# Side-chain swaps in a minibinder for a Chitinophagaceae protein

The target is a carboxypeptidase regulatory-like domain-containing protein from Chitinophagaceae, possibly just one domain of it.

Target sequence: MACSSGKKLHSSVPKQGISGKLLFASGNHMPMVGAPPNDPQPLKGTILVYEPTNLSQVTRMGDAPEYTAIHTRQIASVETDSSGTFSIALPPGAYSLFVKRNDHYYANLFDNNNNIALYTVEEGKLTTVKITVSTTAVY

Starting binder: QYYPIGYAFIILRIMKNVEKLLSKKERKRLERRLKEVAGKYGESPFMKKKMKHFEKLAKKGKPKKIERELEKLLAAQ

Predicted structure:
Amino acid sequence: MACSSGKKLHSSVPKQGISGKLLFASGNHMPMVGAPPNDPQPLKGTILVYEPTNLSQVTRMGDAPEYTAIHTRQIASVETDSSGTFSIALPPGAYSLFVKRNDHYYANLFDNNNNIALYTVEEGKLTTVKITVSTTAVY
Amino acid sequence: QYYPIGYAFIILRIMKNVEKLLSKKERKRLERRLKEVAGKYGESPFMKKKMKHFEKLAKKGKPKKIERELEKLLAAQ
Repeated sequence: MACSSGKKLHSSVPKQGISGKLLFASGNHMPMVGAPPNDPQPLKGTILVYEPTNLSQVTRMGDAPEYTAIHTRQIASVETDSSGTFSIALPPGAYSLFVKRNDHYYANLFDNNNNIALYTVEEGKLTTVKITVSTTAVY
Repeated sequence: QYYPIGYAFIILRIMKNVEKLLSKKERKRLERRLKEVAGKYGESPFMKKKMKHFEKLAKKGKPKKIERELEKLLAAQ
């Protein structure tokens, strides 16, 4: 038993780093950035933590949000639990998060600086994220 | 601000094709507007077709046409 009788909040969550949920959205409809959780289901999987990764630093697998190679350095990995929840302690800094997909990598967001799925960890703080893997209908 | 990755690489190709025709300020504006339209309309058959059209215009060296069409898309309901 990880926590006794629910008397205490789960202190296994780090004070500094990244915490969040990994979700899977299947569908015949277009996924949206930050897709609503109506249909998404928890996904047990692996979150890979990389140095900040720019669009020029990956090798794509077709036109999908998937890659055959990430050319920056992997810093860490963490597995989600049955609820799709993960957490990992990290020093302050910026990190690109990818989801491991068999023999390739998934990330579906980028920012104004063309970094892929970049999240910032501030000293003494826990950055909360939600990652949704979706199947996109080809148009 | 985050945008769907599905258009990231086509936006890069559009910018590559027109970069020598635009000032630094104009390049930054065009790229921002492309990302804004991508965010507004999301991933859809309509937007995928529009991004391919913009790539064709970029290859023809017509960034002003791209800007005018982006203005219409940003103004639309």

All structures and outcomes here are computed predictions, with nothing measured in a lab.

## Design 1: I to E at position 5, K to M at position 35

Binder I5 packs against target P65, N108, L109, F110 and I116, while binder K35 touches F110 and hydrogen-bonds to N114 and the N112 backbone. How do these swaps compare with the template, the best binder so far?

Result: The design scores far below the template and has no reliable pose. Burying a charge and removing a hydrogen-bond donor could both be costly.

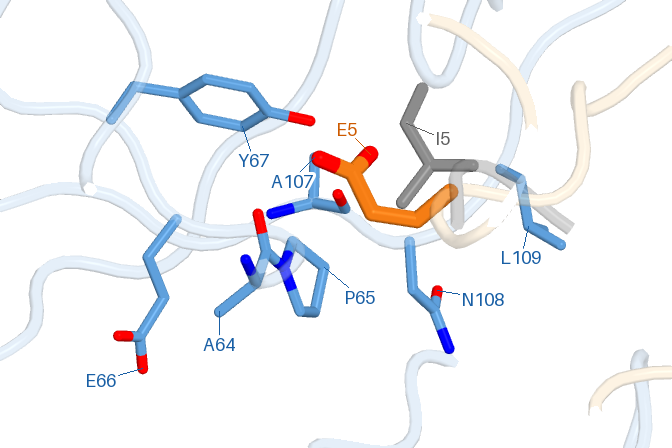
I to E at position 5, overlaid on the template's pose near target P65, N108 and L109, with old side chains gray, new ones orange and target residues blue. Only one of the repeated predictions is pictured each time, with dashes for its possible hydrogen bonds; the description keeps to bonds found in a majority of the models.

## Design 2: I to Y at position 5, E to M at position 43

Binder I5 sits in a largely nonpolar patch, and E43 grazes target T136. What do an aromatic ring and a methionine do here?

Result: The pair is expected to hurt badly, and the binder's placement becomes uncertain. Tyrosine may be too bulky, though its effect is not isolated.

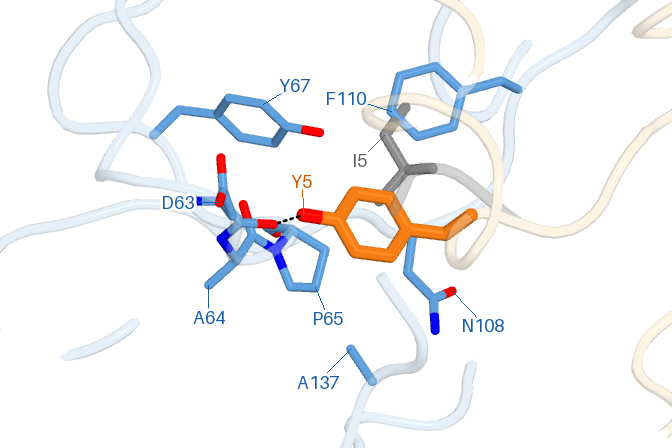
I to Y at position 5, near target P65, Y67 and F110.

## Design 3: E to L at position 31, S to K at position 44

Binder E31, in helix 2, hydrogen-bonds to target N114, and loop residue S44 brushes Y139. How do leucine and lysine fare?

Result: They are predicted to destabilize the complex greatly, leaving no trustworthy pose. Leucine's side chain cannot bond to N114, but the lysine may also contribute.

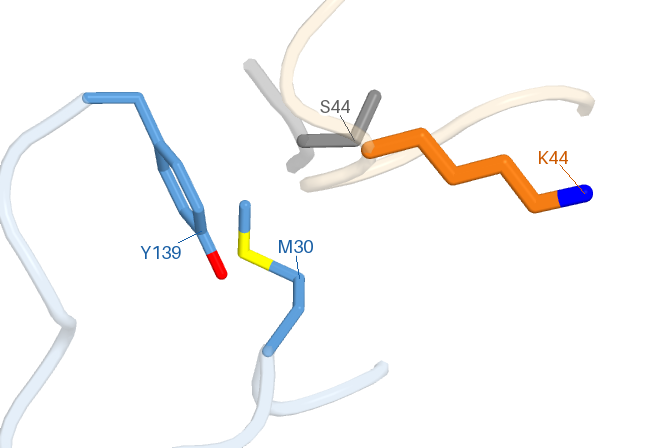
S to K at position 44, overlaid on the template's pose near target M30 and Y139.

## Design 4: Y to F at position 3, I to V at position 5

Binder Y3 lies along target F110, D111 and N112 and hydrogen-bonds to N112, while I5 reaches I116. What happens when each is trimmed?

Result: This design scores below the template. F3 keeps its packing but loses the N112 bond, consistent with the missing hydroxyl. V5 adds a backbone bond to N108 but misses I116, and binder P45 and K48 leave target Y139. Either swap could be responsible.

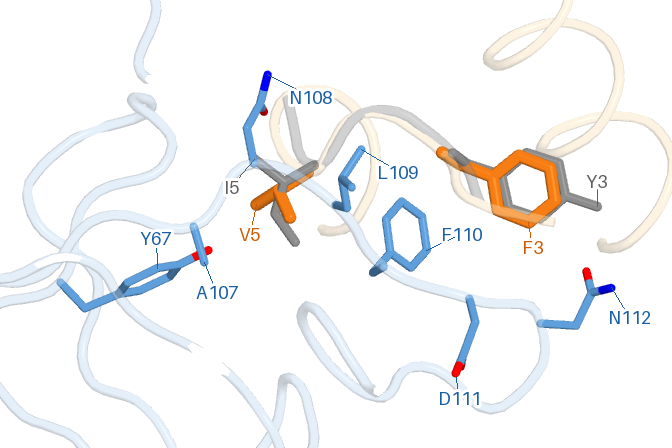
Y to F at position 3 and I to V at position 5, beside target N108 through N112.

## Design 5: Y to W at position 2, Y to Q at position 3

Binder Y2 rests on target L109 and bonds to the L118 backbone, and Y3 covers F110 through N112. What follows from replacing both tyrosines?

Result: A large destabilization is predicted, with no dependable pose. The binder's opening loop may need these rings to lie snugly against the target.

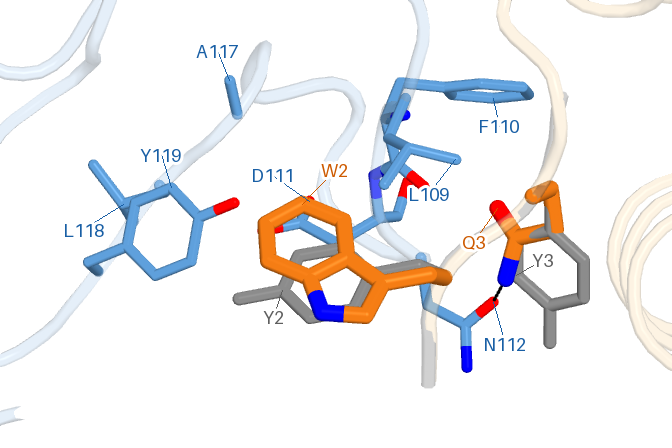
Y to W at position 2 and Y to Q at position 3, near target L109, F110, N112 and L118.

## Design 6: F to Y at position 9, K to M at position 50

Binder F9, in helix 1, packs against target L55, R60 and Y67. K50, in helix 3, makes no lasting contact. What do an added hydroxyl and a removed charge do?

Result: The pair is expected to help, and both swaps enter the template. Y9 keeps L55 and R60 and gains a hydrogen bond to the L55 backbone, although its Y67 contact and binder I5's contact with I116 lapse. M50 stays off the interface, so the new bond is a plausible but unproven cause.

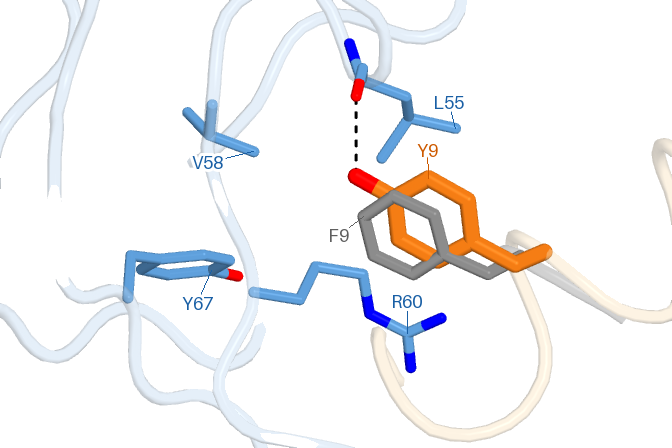
F to Y at position 9, near target L55, V58, R60 and Y67.

## Design 7: Y to R at position 2

Binder Y2 packs on target L109 and bonds to the L118 backbone. How does a flexible, positive side chain compare?

Result: Arginine is expected to hurt. It keeps both contacts and adds Y119, while binder E43 engages target Y139. The contacts do not explain the decline, though a flat ring may suit this surface better.

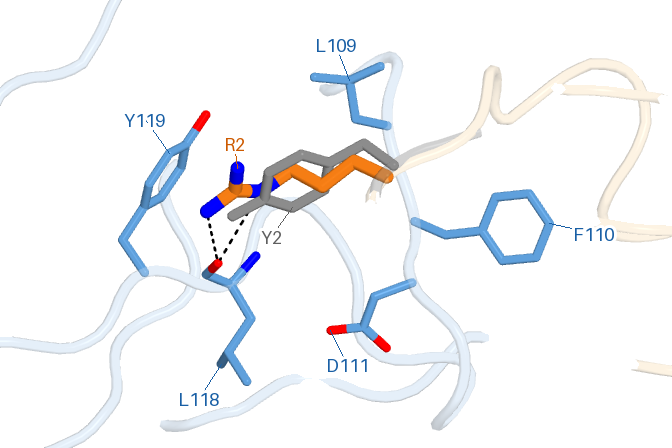
Y to R at position 2, near target L109, L118 and Y119.

## Design 8: A to G at position 8, P to V at position 63

Binder A8 packs against target L55 and F110, whereas P63, in helix 4, has no persistent contact. What do glycine and valine change?

Result: They are predicted to stabilize the complex, and both are carried forward. G8 only skims L55 and F110, and V63 stays clear. Binder I5 regains I116, while K35 loses contacts with F110 and the D111 backbone. Glycine might let helix 1 settle closer, or valine might benefit the fold.

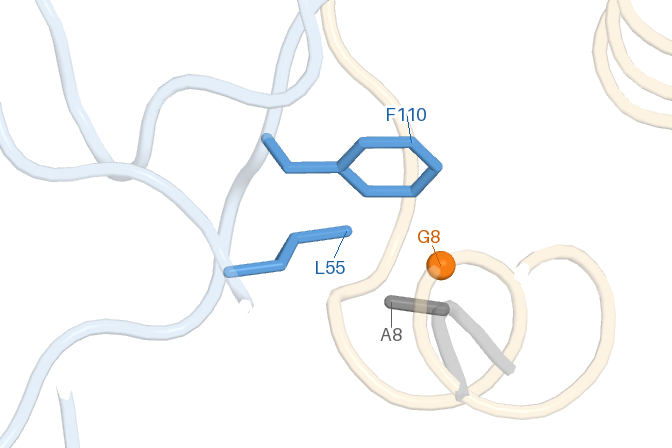
A to G at position 8, near target L55 and F110.

## Design 9: P to D at position 4, Y to L at position 7

Binder P4 grazes target N108 and F110, and Y7 grazes F110. What comes of swapping these peripheral residues?

Result: The design falls far below the template. The light contacts are unchanged and offer no explanation. Proline's rigidity may help shape the loop entering helix 1.

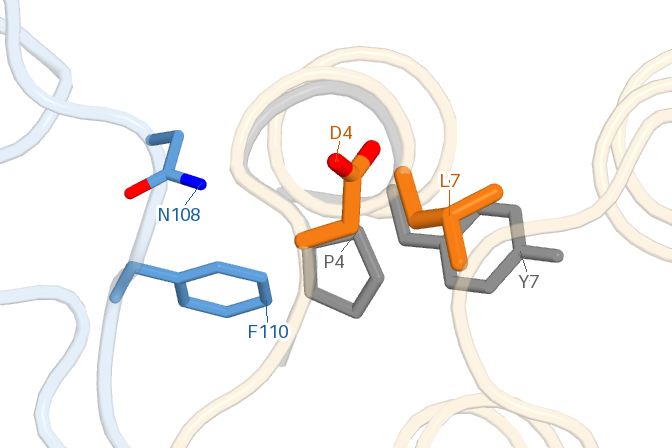
P to D at position 4 and Y to L at position 7, near target N108 and F110.

## Design 10: G to Q at position 6

Binder G6, in helix 1, makes only slight contact with target R60. What does a longer, polar side chain do?

Result: Glutamine scores above the template and is adopted. Q6 still only brushes R60, but neighboring I5 picks up packing on target L109. Glutamine favors helices more than glycine does, so it may steady this segment.

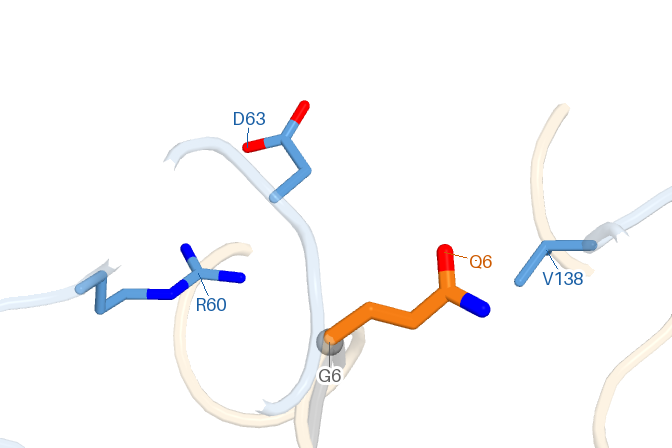
G to Q at position 6, near target R60, D63 and V138.

## Design 11: Y to L at position 7, K to L at position 35

Binder Y7 skims target F110. In this template, K35 packs on F110 and bonds to N114 and the N112 backbone. How do two leucines perform?

Result: The swaps are predicted to destabilize the complex. L7 still skims F110 and L35 still packs there, but both lysine bonds vanish and binder I5 loses L109. The missing amine is a likely factor, although leucine at 7 also appeared in design 9.

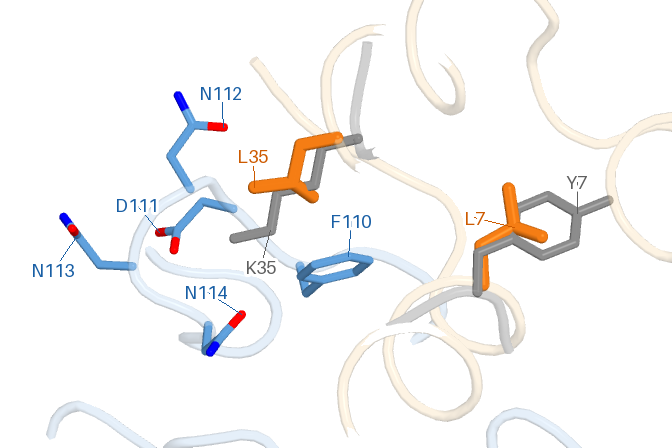
Y to L at position 7 and K to L at position 35, near target F110, N112 and N114.

## Design 12: Y to T at position 3, Y to W at position 9

Binder Y3 spans target F110 through N112, and Y9 touches R60 and bonds to the L55 backbone. What if one shrinks and the other grows?

Result: This combination is expected to hurt considerably. T3 retains only its F110 contacts. W9 reaches V58 and D63 but loses the L55 bond. New contacts elsewhere, including a salt bridge from binder R13 to target D63, apparently cannot offset these losses.

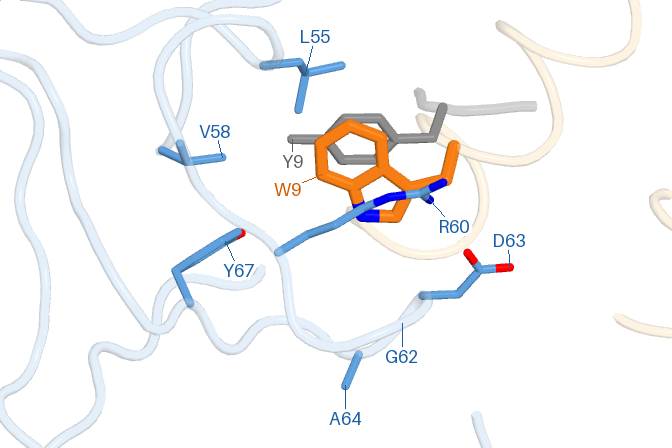
Y to W at position 9, near target L55, V58, R60 and D63.

## Design 13: P to T at position 4, L to A at position 12

Binder P4 lightly touches target N108 and F110, and L12 packs against L55. What is the effect of threonine and alanine?

Result: The design scores well below the template, without a credible pose. Alanine may leave L55 uncovered, and losing proline may loosen the loop.

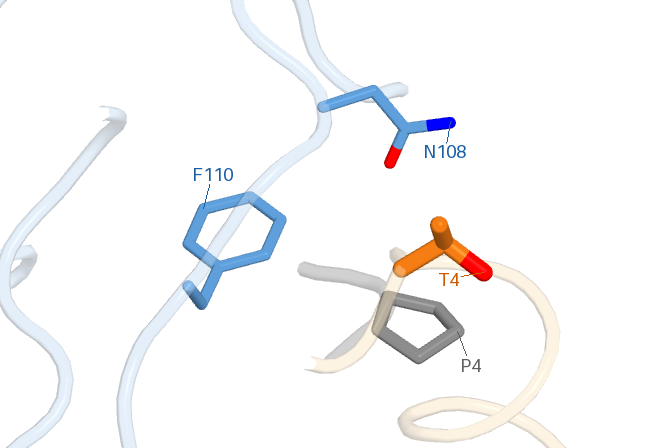
P to T at position 4, near target N108 and F110.

## Design 14: K to M at position 35, P to K at position 45

Binder K35 touches target F110 and bonds to N112 and N114, while P45, in helix 3, now lacks a steady contact. How do methionine and lysine compare?

Result: The prediction is a much less stable complex. M35 keeps only the F110 packing, K45 makes no lasting contact, and binder I5 loses L109. As in design 11, the lost hydrogen bonds are suspects, though neither swap is isolated.

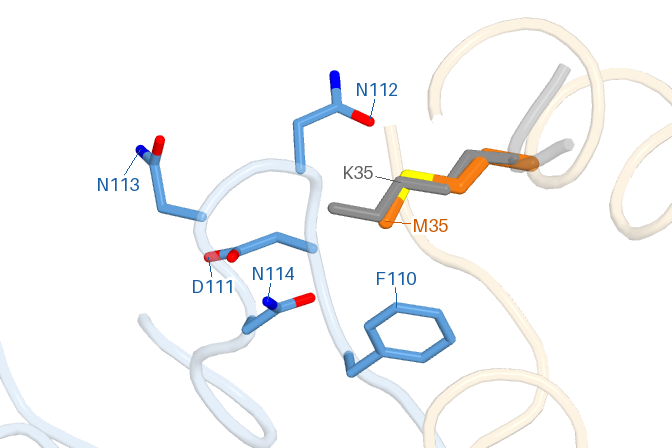
K to M at position 35, near target F110, N112 and N114.

## Design 15: Y to V at position 2, Y to D at position 9

Binder Y2 now contacts target L109, D111 and L118, and Y9 contacts L55 and R60. What do smaller side chains do at both sites?

Result: They are expected to hurt severely, and no convincing pose emerges. Aspartate might pair with R60, but losing both rings probably sacrifices too much packing.

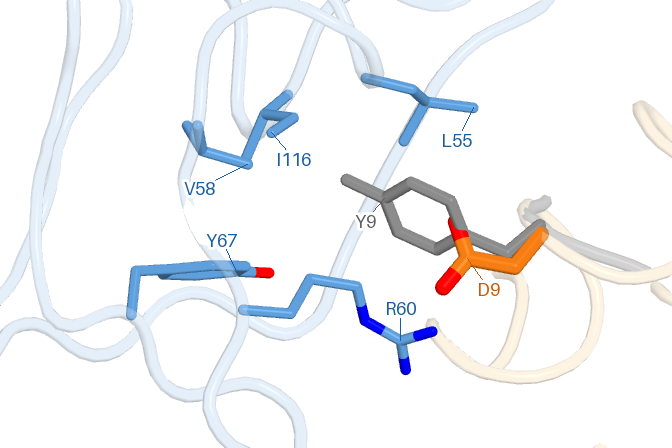
Y to D at position 9, overlaid on the template's pose near target L55, R60 and Y67.

## Design 16: I to S at position 5

Binder I5 packs against target P65, N108, L109 and I116, and its backbone bonds to N108. How does a small, polar residue fare?

Result: Serine scores far below the template. It keeps a backbone bond and touches N108 and F110, but loses P65, L109 and I116. Binder Y3 shifts from target N112 to N114, and E31 loses its N114 bond. This lone swap suggests that isoleucine's nonpolar bulk positions the surrounding interface.

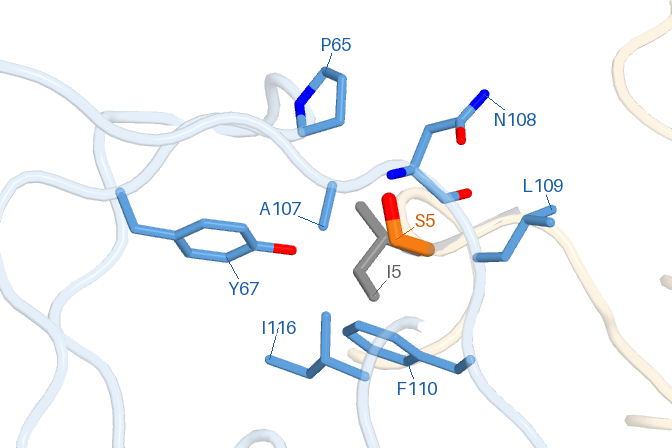
I to S at position 5, near target P65, N108, L109 and I116.

## Design 17: Y to L at position 9, E to I at position 43

Binder Y9 packs on target L55 and R60 and bonds to the L55 backbone, while E43 brushes N108 and Y139. What do two aliphatic residues bring?

Result: They are predicted to destabilize the complex sharply, leaving the pose unresolved. Leucine lacks tyrosine's reach and hydroxyl, though the swap at 43 may share the blame.

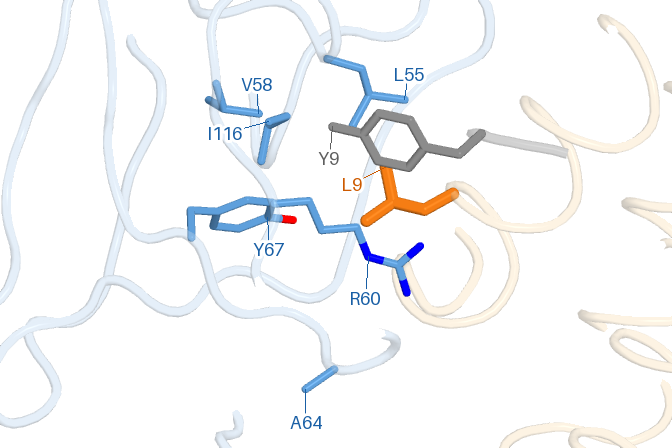
Y to L at position 9, near target L55, R60 and Y67.

## Design 18: P to G at position 45

Binder P45 has no consistent target contact in the template. What happens when a flexible residue replaces it?

Result: The design scores about level with the template, which stays unchanged. G45 also makes no steady contact, suggesting that proline is dispensable here.

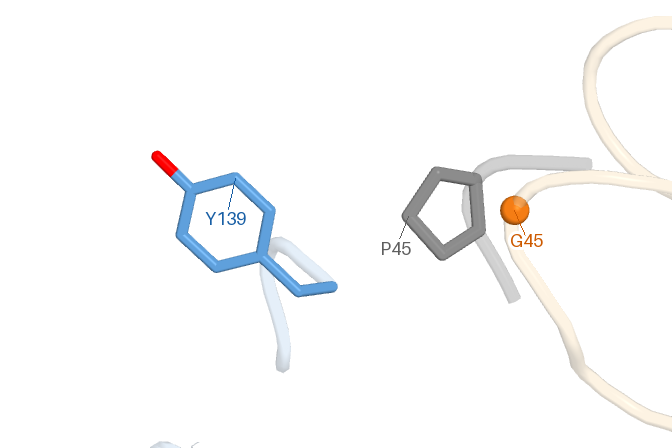
P to G at position 45, near target Y139.

## Design 19: Y to R at position 2, G to A at position 8

Binder Y2 contacts target L109, D111 and L118, and G8 skims L55 and F110. How do arginine and a restored alanine perform together?

Result: The pair is expected to hurt, so the template stands. R2 trades D111 for Y119, A8 packs on L55 and F110 again, and binder K35 gains a bond to the D111 backbone. Arginine alone scored lower in design 7, so alanine's role remains unclear.

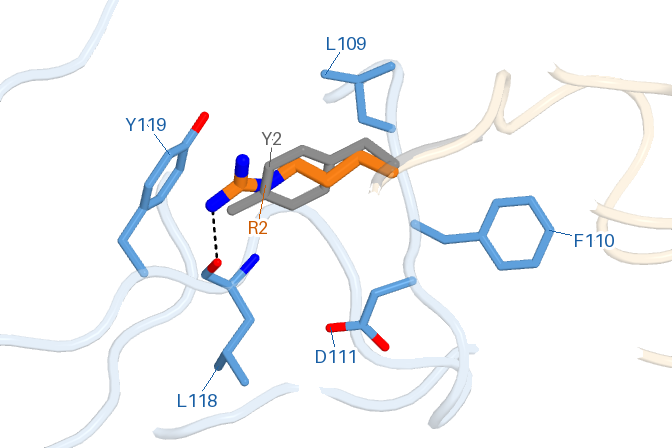
Y to R at position 2, near target L109, D111, L118 and Y119.

## The final binder

Design 10 is the best overall, scoring far above the start with a confidently predicted interface. It carries G to Q at position 6, A to G at position 8, F to Y at position 9, K to M at position 50 and P to V at position 63.

Final sequence: QYYPIQYGYIILRIMKNVEKLLSKKERKRLERRLKEVAGKYGESPFMKKMMKHFEKLAKKGKVKKIERELEKLLAAQ

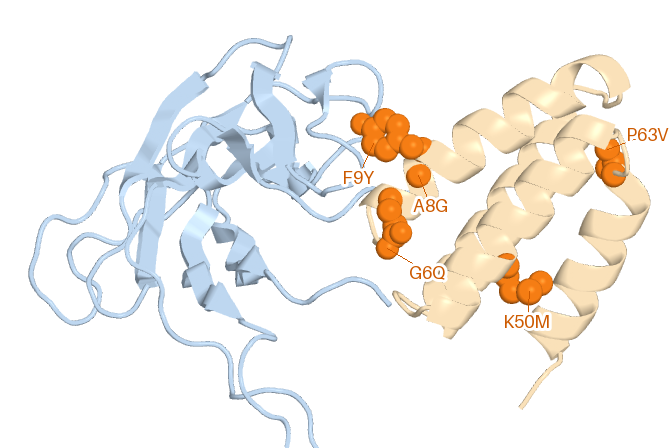
The final complex, with the target pale blue, the binder pale orange and side chains that differ from the start as orange spheres.

## What this target wants

The predictions favor a binder that follows the target's N108 to N114 loop, with backbone hydrogen bonds from binder positions 3 and 5. Position 5 does best with isoleucine, a medium-sized nonpolar side chain fitted among target P65, L109 and I116. Tyrosine is favored at binder positions 2, 3 and 9, where it combines ring packing with hydrogen bonds to target L118, N112 and L55, respectively.

Binder L12 adds nonpolar cover for target L55, while E31 and K35 supply polar partners for target N114 and, for K35, N112. Binder Q6 is favored over glycine, perhaps for helix stability. Support for G8, M50 and V63, and for keeping P4, Y7, L12 and E31, comes only from paired swaps.

The predictions argue against serine at binder position 5 and arginine at 2. More tentatively, they discourage charge or extra bulk at 5, replacing the tyrosines at 3 and 9, and nonpolar residues at 31 or 35. Extra contacts alone do not ensure a better predicted complex.